# Designing an antibody Fv against a Bacteroidales helix-turn-helix protein

The target is a DNA-binding helix-turn-helix protein from Bacteroidales: MFIFAHTINKQMEQMTKKNCQNRIRVVLADKQITNRWLADQMGVTDMTVSRWKTNKIQPSMSQFVEIARLLQVDIKDLLEVDFNKNGVFSTNNN

The starting heavy chain (HC) and light chain (LC), each numbered sequentially, are: VH: QVQLVQSGAEVKKPGASVKVSCKAFGYLATYGLMHWVRQAPGQGLEWVGWIHLNNGKTNYAQKFQGRVTMTRDTSISTAYMELSRLRSDDTAVYYCARAGLFHHGLAIWGQGTMVTVSS VL: DIQMTQSPSSVSASVGDRVTIACRASESISNDLNWYQQRPGKAPQLLIYAASKLQSGVPSRFSGSGSGTDFTLTINSLQPEDFATYYCQQYKSYPYTFGGGTKLEIK

Here is the predicted structure of the unmutated complex.
Amino acid sequence: MFIFAHTINKQMEQMTKKNCQNRIRVVLADKQITNRWLADQMGVTDMTVSRWKTNKIQPSMSQFVEIARLLQVDIKDLLEVDFNKNGVFSTNNN
Amino acid sequence: QVQLVQSGAEVKKPGASVKVSCKAFGYLATYGLMHWVRQAPGQGLEWVGWIHLNNGKTNYAQKFQGRVTMTRDTSISTAYMELSRLRSDDTAVYYCARAGLFHHGLAIWGQGTMVTVSS
Amino acid sequence: DIQMTQSPSSVSASVGDRVTIACRASESISNDLNWYQQRPGKAPQLLIYAASKLQSGVPSRFSGSGSGTDFTLTINSLQPEDFATYYCQQYKSYPYTFGGGTKLEIK
Repeated sequence: MFIFAHTINKQMEQMTKKNCQNRIRVVLADKQITNRWLADQMGVTDMTVSRWKTNKIQPSMSQFVEIARLLQVDIKDLLEVDFNKNGVFSTNNN
Repeated sequence: QVQLVQSGAEVKKPGASVKVSCKAFGYLATYGLMHWVRQAPGQGLEWVGWIHLNNGKTNYAQKFQGRVTMTRDTSISTAYMELSRLRSDDTAVYYCARAGLFHHGLAIWGQGTMVTVSS
Repeated sequence: DIQMTQSPSSVSASVGDRVTIACRASESISNDLNWYQQRPGKAPQLLIYAASKLQSGVPSRFSGSGSGTDFTLTINSLQPEDFATYYCQQYKSYPYTFGGGTKLEIK
């Protein structure tokens, strides 16, 4: 059952990535805020903000709280969750 | 909505150090970058550097590298700029400043601190 | 370092005049340019950010234009309170650099 367990772990990892994406790109665009401005406020690099916007990495929970405060939005506005519908009813970007 | 209040004027001799404070009040006062800009009498504006108020990271103009130290005390919402080995051409008004909300224009300035370096 | 060159260094004008102030960057800064007004004995005040965007509370007689290397601040219908020194400043890269200033004097 080694191959089966390995396959299940890969599948669960992929489902986790698909089910939790951030909306930082949308919020920054709506408010006309640069990557550099957010990077300056968060004490991170422009590259980190770019990777957040493309969902290549996610902010920590504490960073999500800080981002929400800085952008003056509810934290839920920064999150997009795919509820088991890949691409049909999903609000995922990309 | 953010206000910056700086420490009083200082008179120093060449070779001494000076430490200027900048206390922030208001929304997000403990977040983001605090910039320092100086102006010699009758001259233009010169960027010294910044400190990130949350994590203490700094960025100094090359001209000041090795002589400037920026620190902060988050418990009292105060940033500091210390300039060492003072010379007469360090005589200037030193300003702290912050970007406005959602842009990079320095919209909020302290009143300035005059530092005079004379023999 | 990106050098910022302002012209003219001073200008005399009358209330009601239109004044333009030029700022040139030594390399492209896209639209990463701010304009400041400084009255004697006072801290600078932001007028324009991102080359053309008006700061909150700044009168609409102030406008900014340009991109890349060449930028202009325009003051339409000059008022008595506009007699001050004006600075451009780039924020494309560190160190931030300012123009040498333009002193606007009453004729």

Every verdict on binding here, like every structure, comes from computation rather than measurement.

## The heavy-chain loops and CDR-L3

How does HC L28D alter the way the binder recognises the target? Predicted recognition worsens, so the parent sequence, our best design so far, stays. HC Leu28, in CDR-H1, rests against target Arg69 and Leu70, and with aspartate there the model finds no reliable pose. A nearby arginine might seem to invite an acid, but this spot probably prefers nonpolar contact.

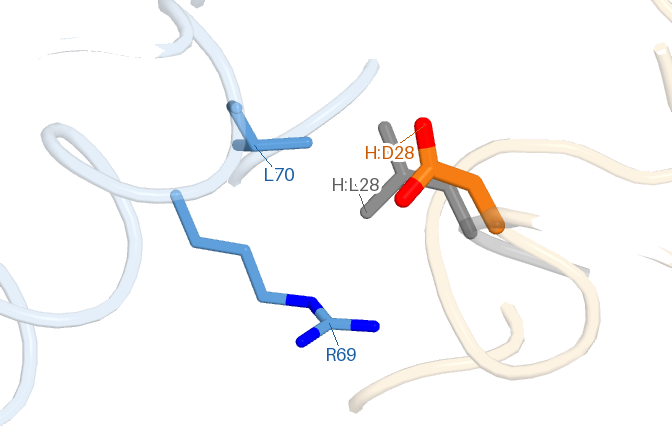
HC L28D beside target Arg69 and Leu70, with the old side chain gray, the new one orange and target residues blue. Each close-up shows one of several predicted models, with close polar atoms joined by dashes; the discussion ignores those that don't recur across predictions.

What does HC G100W do to affinity? It lowers predicted affinity sharply and is dropped. HC Gly100, in CDR-H3, hydrogen-bonds through its backbone to target Trp37, whereas the variant cannot be placed with confidence. Glycine permits tight turns, and a bulky indole may disturb the loop shape that presents this backbone.

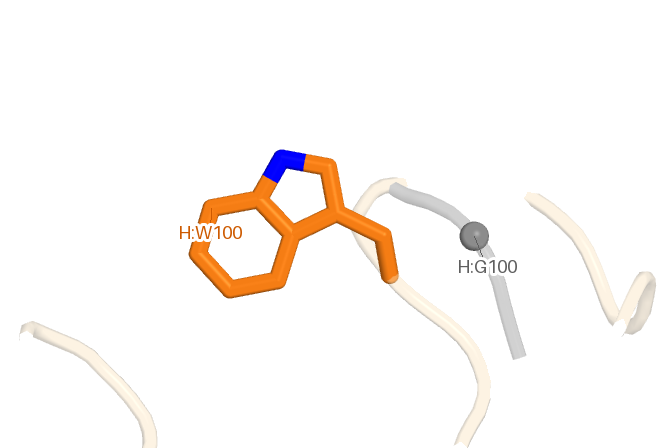
HC G100W, with no target residue close enough to be drawn.

Is a variant with HC N55D and LC Y91R worse at binding than the parent sequence? Yes, it is predicted to be far worse, and its pose is uncertain. In the parent, HC Asn55 in CDR-H2 grazes target Gly43, and the backbone of LC Tyr91 in CDR-L3 hydrogen-bonds to target Arg36. The new arginine could repel that target arginine, although this step cannot separate the two mutations.

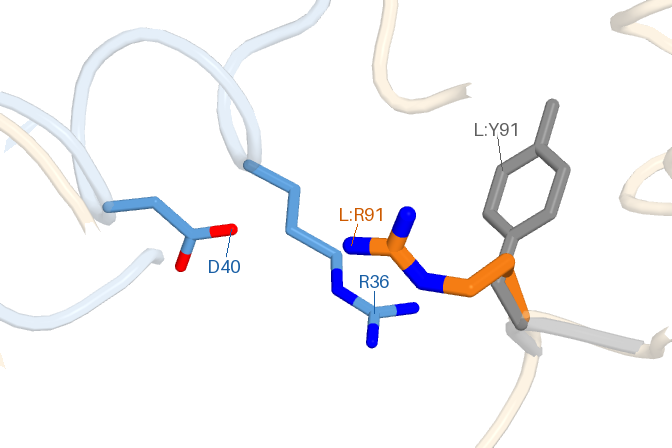
LC Y91R, laid onto the earlier design's pose, with target Arg36 and Asp40.

After HC N54T, how well does the antibody bind? Better than before, by prediction, and this variant becomes the parent sequence. HC Asn54, in CDR-H2, only brushes target Gln41 and Glu66, and the threonine makes no lasting contact with the target. The contacts do not explain the gain.

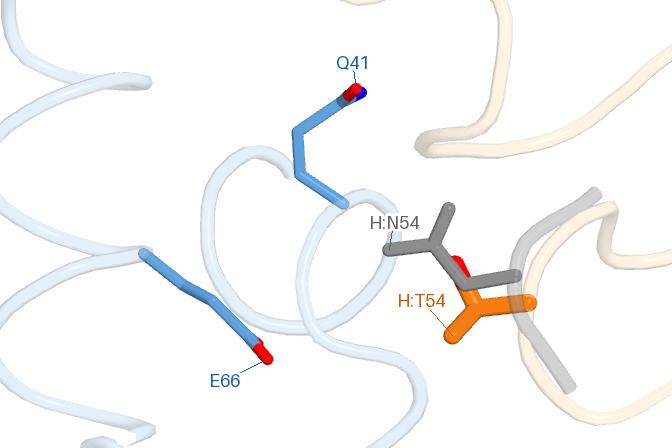
HC N54T with target Gln41 and Glu66.

How is binding affected by LC K92R? Predicted binding hardly moves, so the parent sequence stays. Lysine and arginine at this CDR-L3 position both just skim target Arg36. Exchanging one long, positive side chain for another at the edge of the interface apparently matters little.

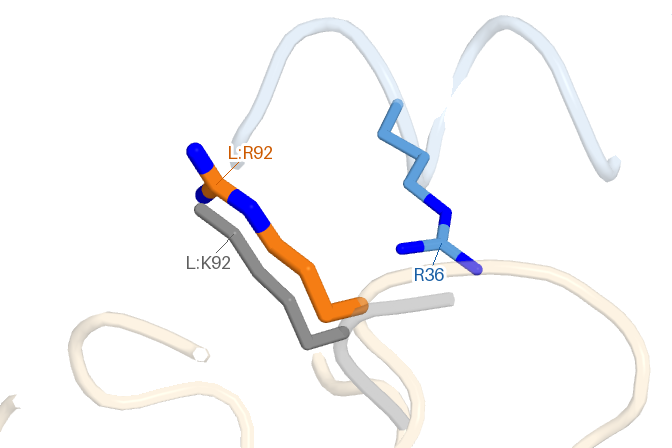
LC K92R with target Arg36.

Do HC H104L, LC K92R and LC Y96L together weaken the interaction? No, the modelled interaction tightens, and all three enter the parent sequence. HC His104, in CDR-H3, lies against target Arg36 and Trp37 and hydrogen-bonds to target Thr34 and the Trp37 backbone. Leucine gives up those bonds but keeps the packing, plausibly because it suits an indole ring and an arginine's hydrocarbon stem. LC Leu96 loses the tyrosine's hydrogen bond to target Arg36, which LC Arg92 still only grazes.

Elsewhere, HC Tyr27 gains packing against target Arg69 and Gln72, HC Arg98 gains a hydrogen bond to target Gln41, and HC Asn55 loses one to the backbone of target Gly43. No single mutation can take the credit, though LC K92R does little alone.

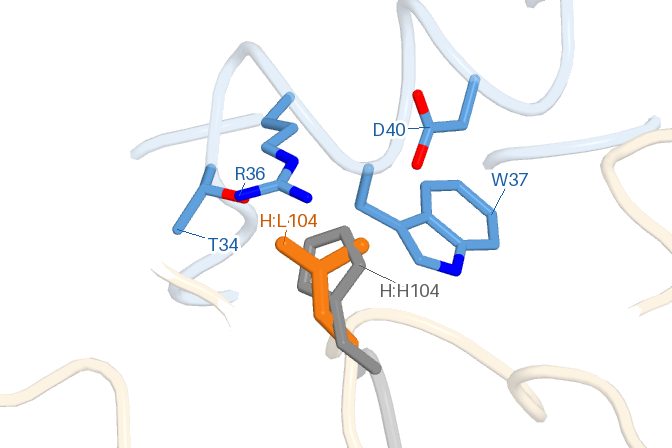
HC H104L with target Thr34, Arg36, Trp37 and Asp40.

## CDR-H3 and the loops around it

How do HC L28G, N55K and F102P alter recognition? Computed recognition worsens greatly, no dependable pose emerges, and none is kept. In the parent, HC Leu28 meets target Leu70, HC Asn55 brushes target Gly43, and HC Phe102 nestles among target Ile33, Trp37, Leu71 and Gln72. Losing both the leucine and the aromatic ring removes much nonpolar surface, and proline may also reshape CDR-H3.

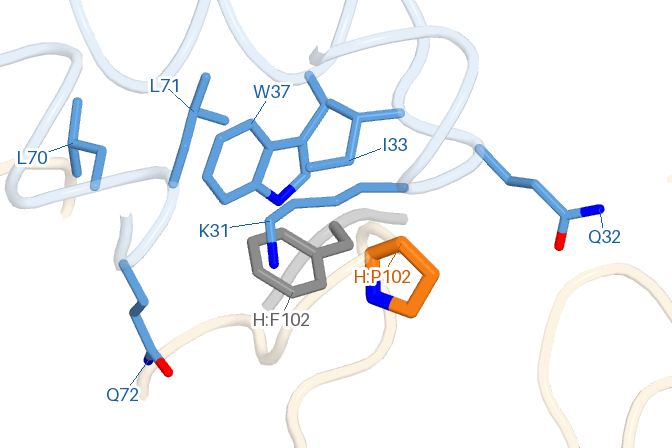
HC F102P with target Lys31, Gln32, Ile33, Trp37, Leu70, Leu71 and Gln72.

What does HC F102L alone do to affinity? Expected affinity falls steeply, and the parent sequence stands. The phenylalanine's contacts with target Ile33, Trp37, Leu71 and Gln72 give way to an uncertain pose. This step isolates the position: since leucine is also hydrophobic, the patch seems to need the reach or flat face of an aromatic ring.

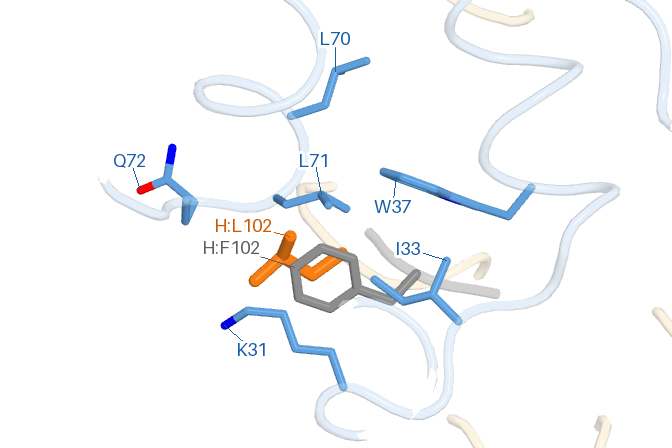
HC F102L with target Lys31, Ile33, Trp37, Leu70, Leu71 and Gln72.

Is the variant with HC Y27V and F102P a poorer binder than the parent sequence? Yes, far poorer in the prediction, which cannot settle on a pose. HC Tyr27, in CDR-H1, hydrogen-bonds to the backbone of target Arg69 and leans on that residue and target Gln72. Valine has neither its length nor its hydroxyl, but losing the HC Phe102 ring could be enough to explain the result.

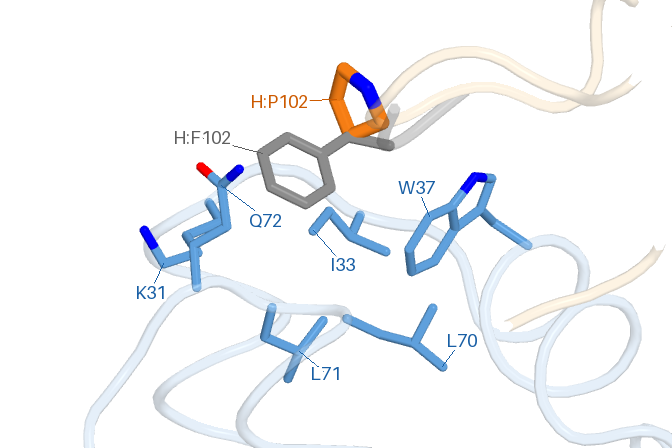
HC F102P with target Lys31, Ile33, Trp37, Leu70, Leu71 and Gln72.

After HC G100S, HC F102R and LC R92Y, how well does the antibody bind? It is predicted to bind much less well, with no trustworthy pose, so all three are dropped. Arginine brings a charge to the largely nonpolar patch that HC Phe102 covers, and serine may strain the backbone that bonds to target Trp37. LC Arg92 has only a glancing contact with target Arg36 to lose, but each mutation's share is unknown.

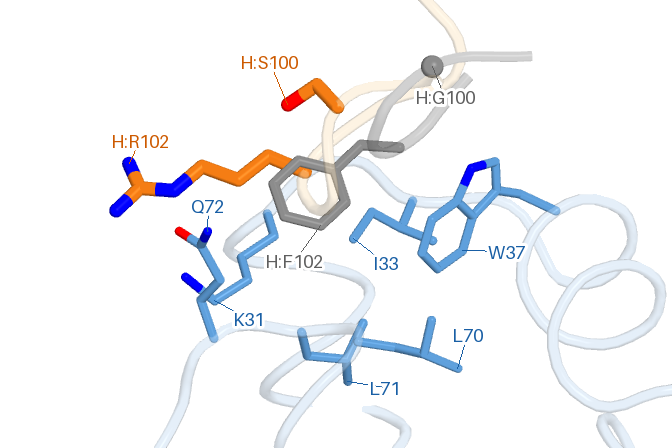
HC F102R and G100S with target Lys31, Ile33, Trp37, Leu70, Leu71 and Gln72.

How is binding affected by HC R98Y, F102T and H103R? Very negatively, according to the model, which cannot place this variant reliably. The parent sequence stays, with HC Arg98 bonded to target Gln41 and HC His103 just reaching target Trp37. Small, polar threonine is probably a poor substitute for HC Phe102, though the other mutations may contribute.

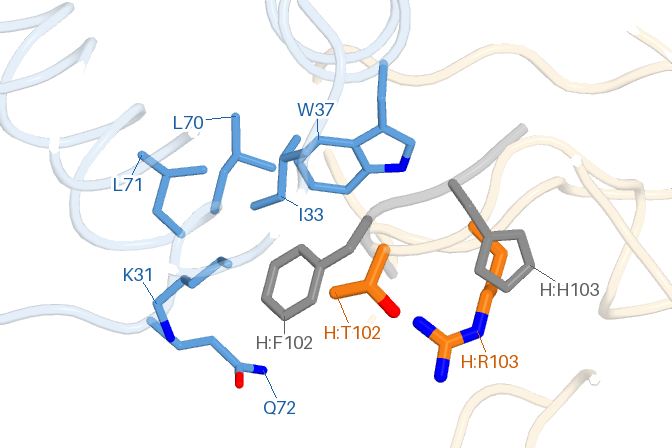
HC F102T and H103R, laid onto the earlier design's pose, with target Lys31, Ile33, Trp37, Leu70, Leu71 and Gln72.

Do HC R98K and LC L96Y weaken the interaction? No, it is predicted to tighten, and both join the parent sequence. The restored LC Tyr96 again hydrogen-bonds to target Arg36, where leucine has no stable contact. Meanwhile HC Lys98 gives up the arginine's bond to target Gln41, and HC Tyr27 stops resting on target Gln72. The tyrosine's bond may outweigh these losses, but neither mutation is tested alone.

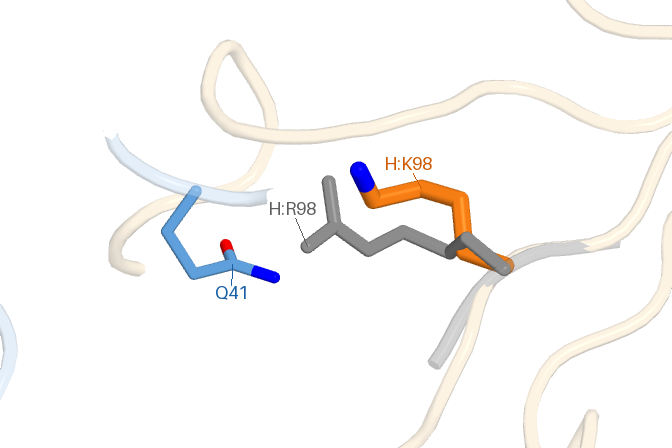
HC R98K with target Gln41.

## CDR-H1 with CDR-H3 and CDR-L3

How do HC G32T and F102V alter recognition? Predicted recognition becomes much worse, the pose is in doubt, and neither is kept. HC Gly32, in CDR-H1, lightly touches target Asp40 and Gln41, where an added side chain might crowd the loop. Valine, smaller even than leucine, probably cannot span the patch beneath HC Phe102.

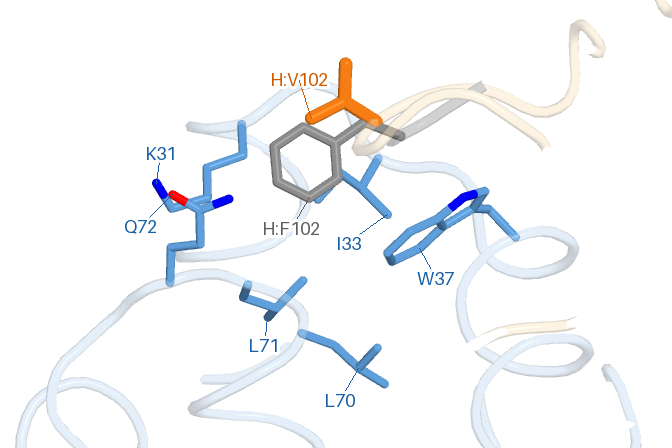
HC F102V with target Lys31, Ile33, Trp37, Leu70, Leu71 and Gln72.

What do HC Y31F and LC Y91K do to affinity? They lower computed affinity, leaving the parent sequence in place. HC Tyr31 sits against target Leu70, and phenylalanine keeps that contact while adding target Glu66. LC Lys91, however, loses the backbone hydrogen bond to target Arg36 and finds no steady replacement. Suspicion falls on the lysine, since the variant with arginine here also fares badly, but neither mutation appears alone.

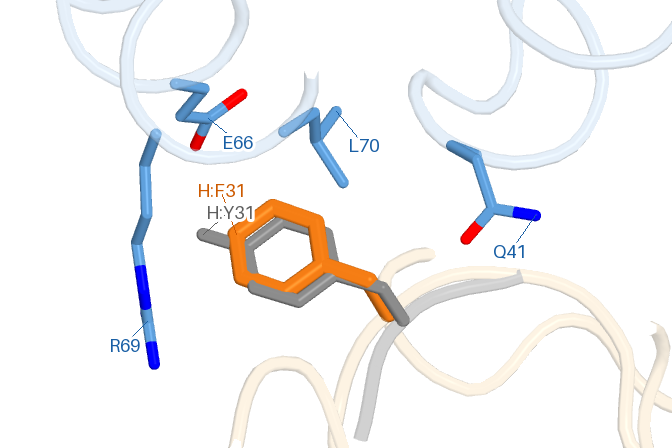
HC Y31F with target Gln41, Glu66, Arg69 and Leu70.

Is the variant with HC L28D, L101T and F102W worse at binding than the parent sequence? Yes, it is predicted to be worse and is set aside. HC Trp102 keeps the phenylalanine's partners, reaches target Lys31 and hydrogen-bonds to the backbone of target Leu70. But HC Asp28 loses the leucine's contact with target Arg69 and Leu70, and HC Thr101 only grazes target Trp37 and Gln72, whereas HC Leu101 lies firmly against that tryptophan. These losses may mask an acceptable aromatic swap, though we cannot tell whether HC F102W alone would help.

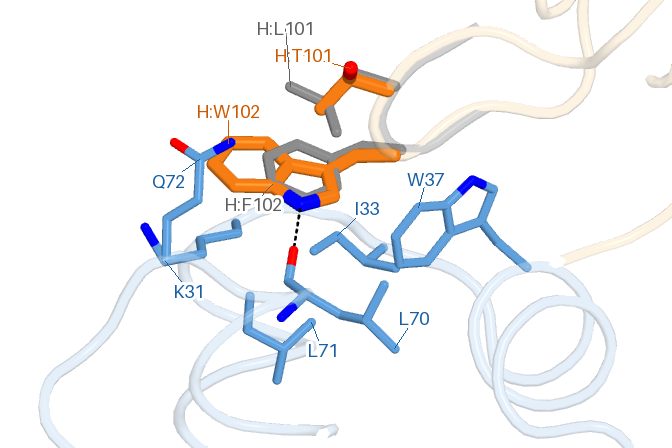
HC F102W and L101T with target Lys31, Ile33, Trp37, Leu70, Leu71 and Gln72.

## The whole interface

The best design carries HC N54T, R98K and H104L with LC K92R. Its interface is modelled with confidence, and it is predicted to bind far better than the starting design.

Its sequence is: VH: QVQLVQSGAEVKKPGASVKVSCKAFGYLATYGLMHWVRQAPGQGLEWVGWIHLTNGKTNYAQKFQGRVTMTRDTSISTAYMELSRLRSDDTAVYYCAKAGLFHLGLAIWGQGTMVTVSS VL: DIQMTQSPSSVSASVGDRVTIACRASESISNDLNWYQQRPGKAPQLLIYAASKLQSGVPSRFSGSGSGTDFTLTINSLQPEDFATYYCQQYRSYPYTFGGGTKLEIK

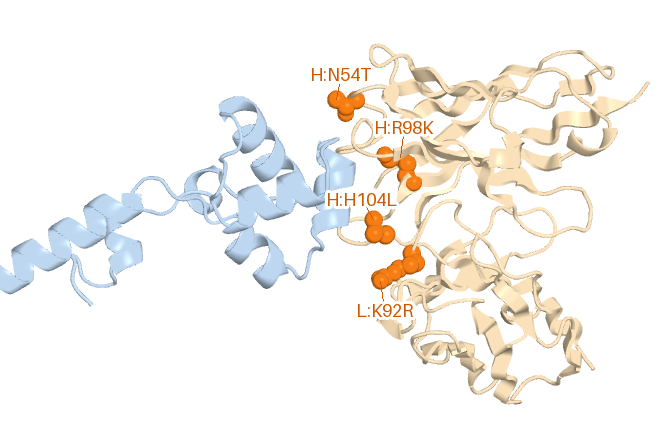
The final complex, with the target pale blue, the binder pale orange and side chains that differ from the start as orange spheres.

So what does this target want? The predictions favor an aromatic ring at HC 102 against target Ile33, Trp37, Leu71 and Gln72. Phenylalanine is the best supported, and tryptophan is the only replacement tried that retains a defined pose. Around target Trp37, they favor leucines at HC 101 and 104 and a glycine at HC 100, whose backbone supplies a hydrogen bond.

Beside this core, the favored design covers target Leu70 with the nonpolar surfaces of HC Leu28 and Tyr31. HC Leu33 rests on target Asp40, while HC His52 hydrogen-bonds to the backbone of target Asp40 and Gly43. Target Arg36 takes hydrogen bonds with uncharged partners: LC Tyr94, LC Tyr96 and the backbone of LC Tyr91. HC Thr54 and Lys98 belong to the design without steadily touching the target.

The predictions argue against a nonaromatic residue at HC 102, bulk at HC 100, an acid at HC 28 and, less certainly, a positive charge at LC 91. They also caution against judging a design by its hydrogen bonds alone, since a variant can give some up, keep its nonpolar packing and still come out ahead.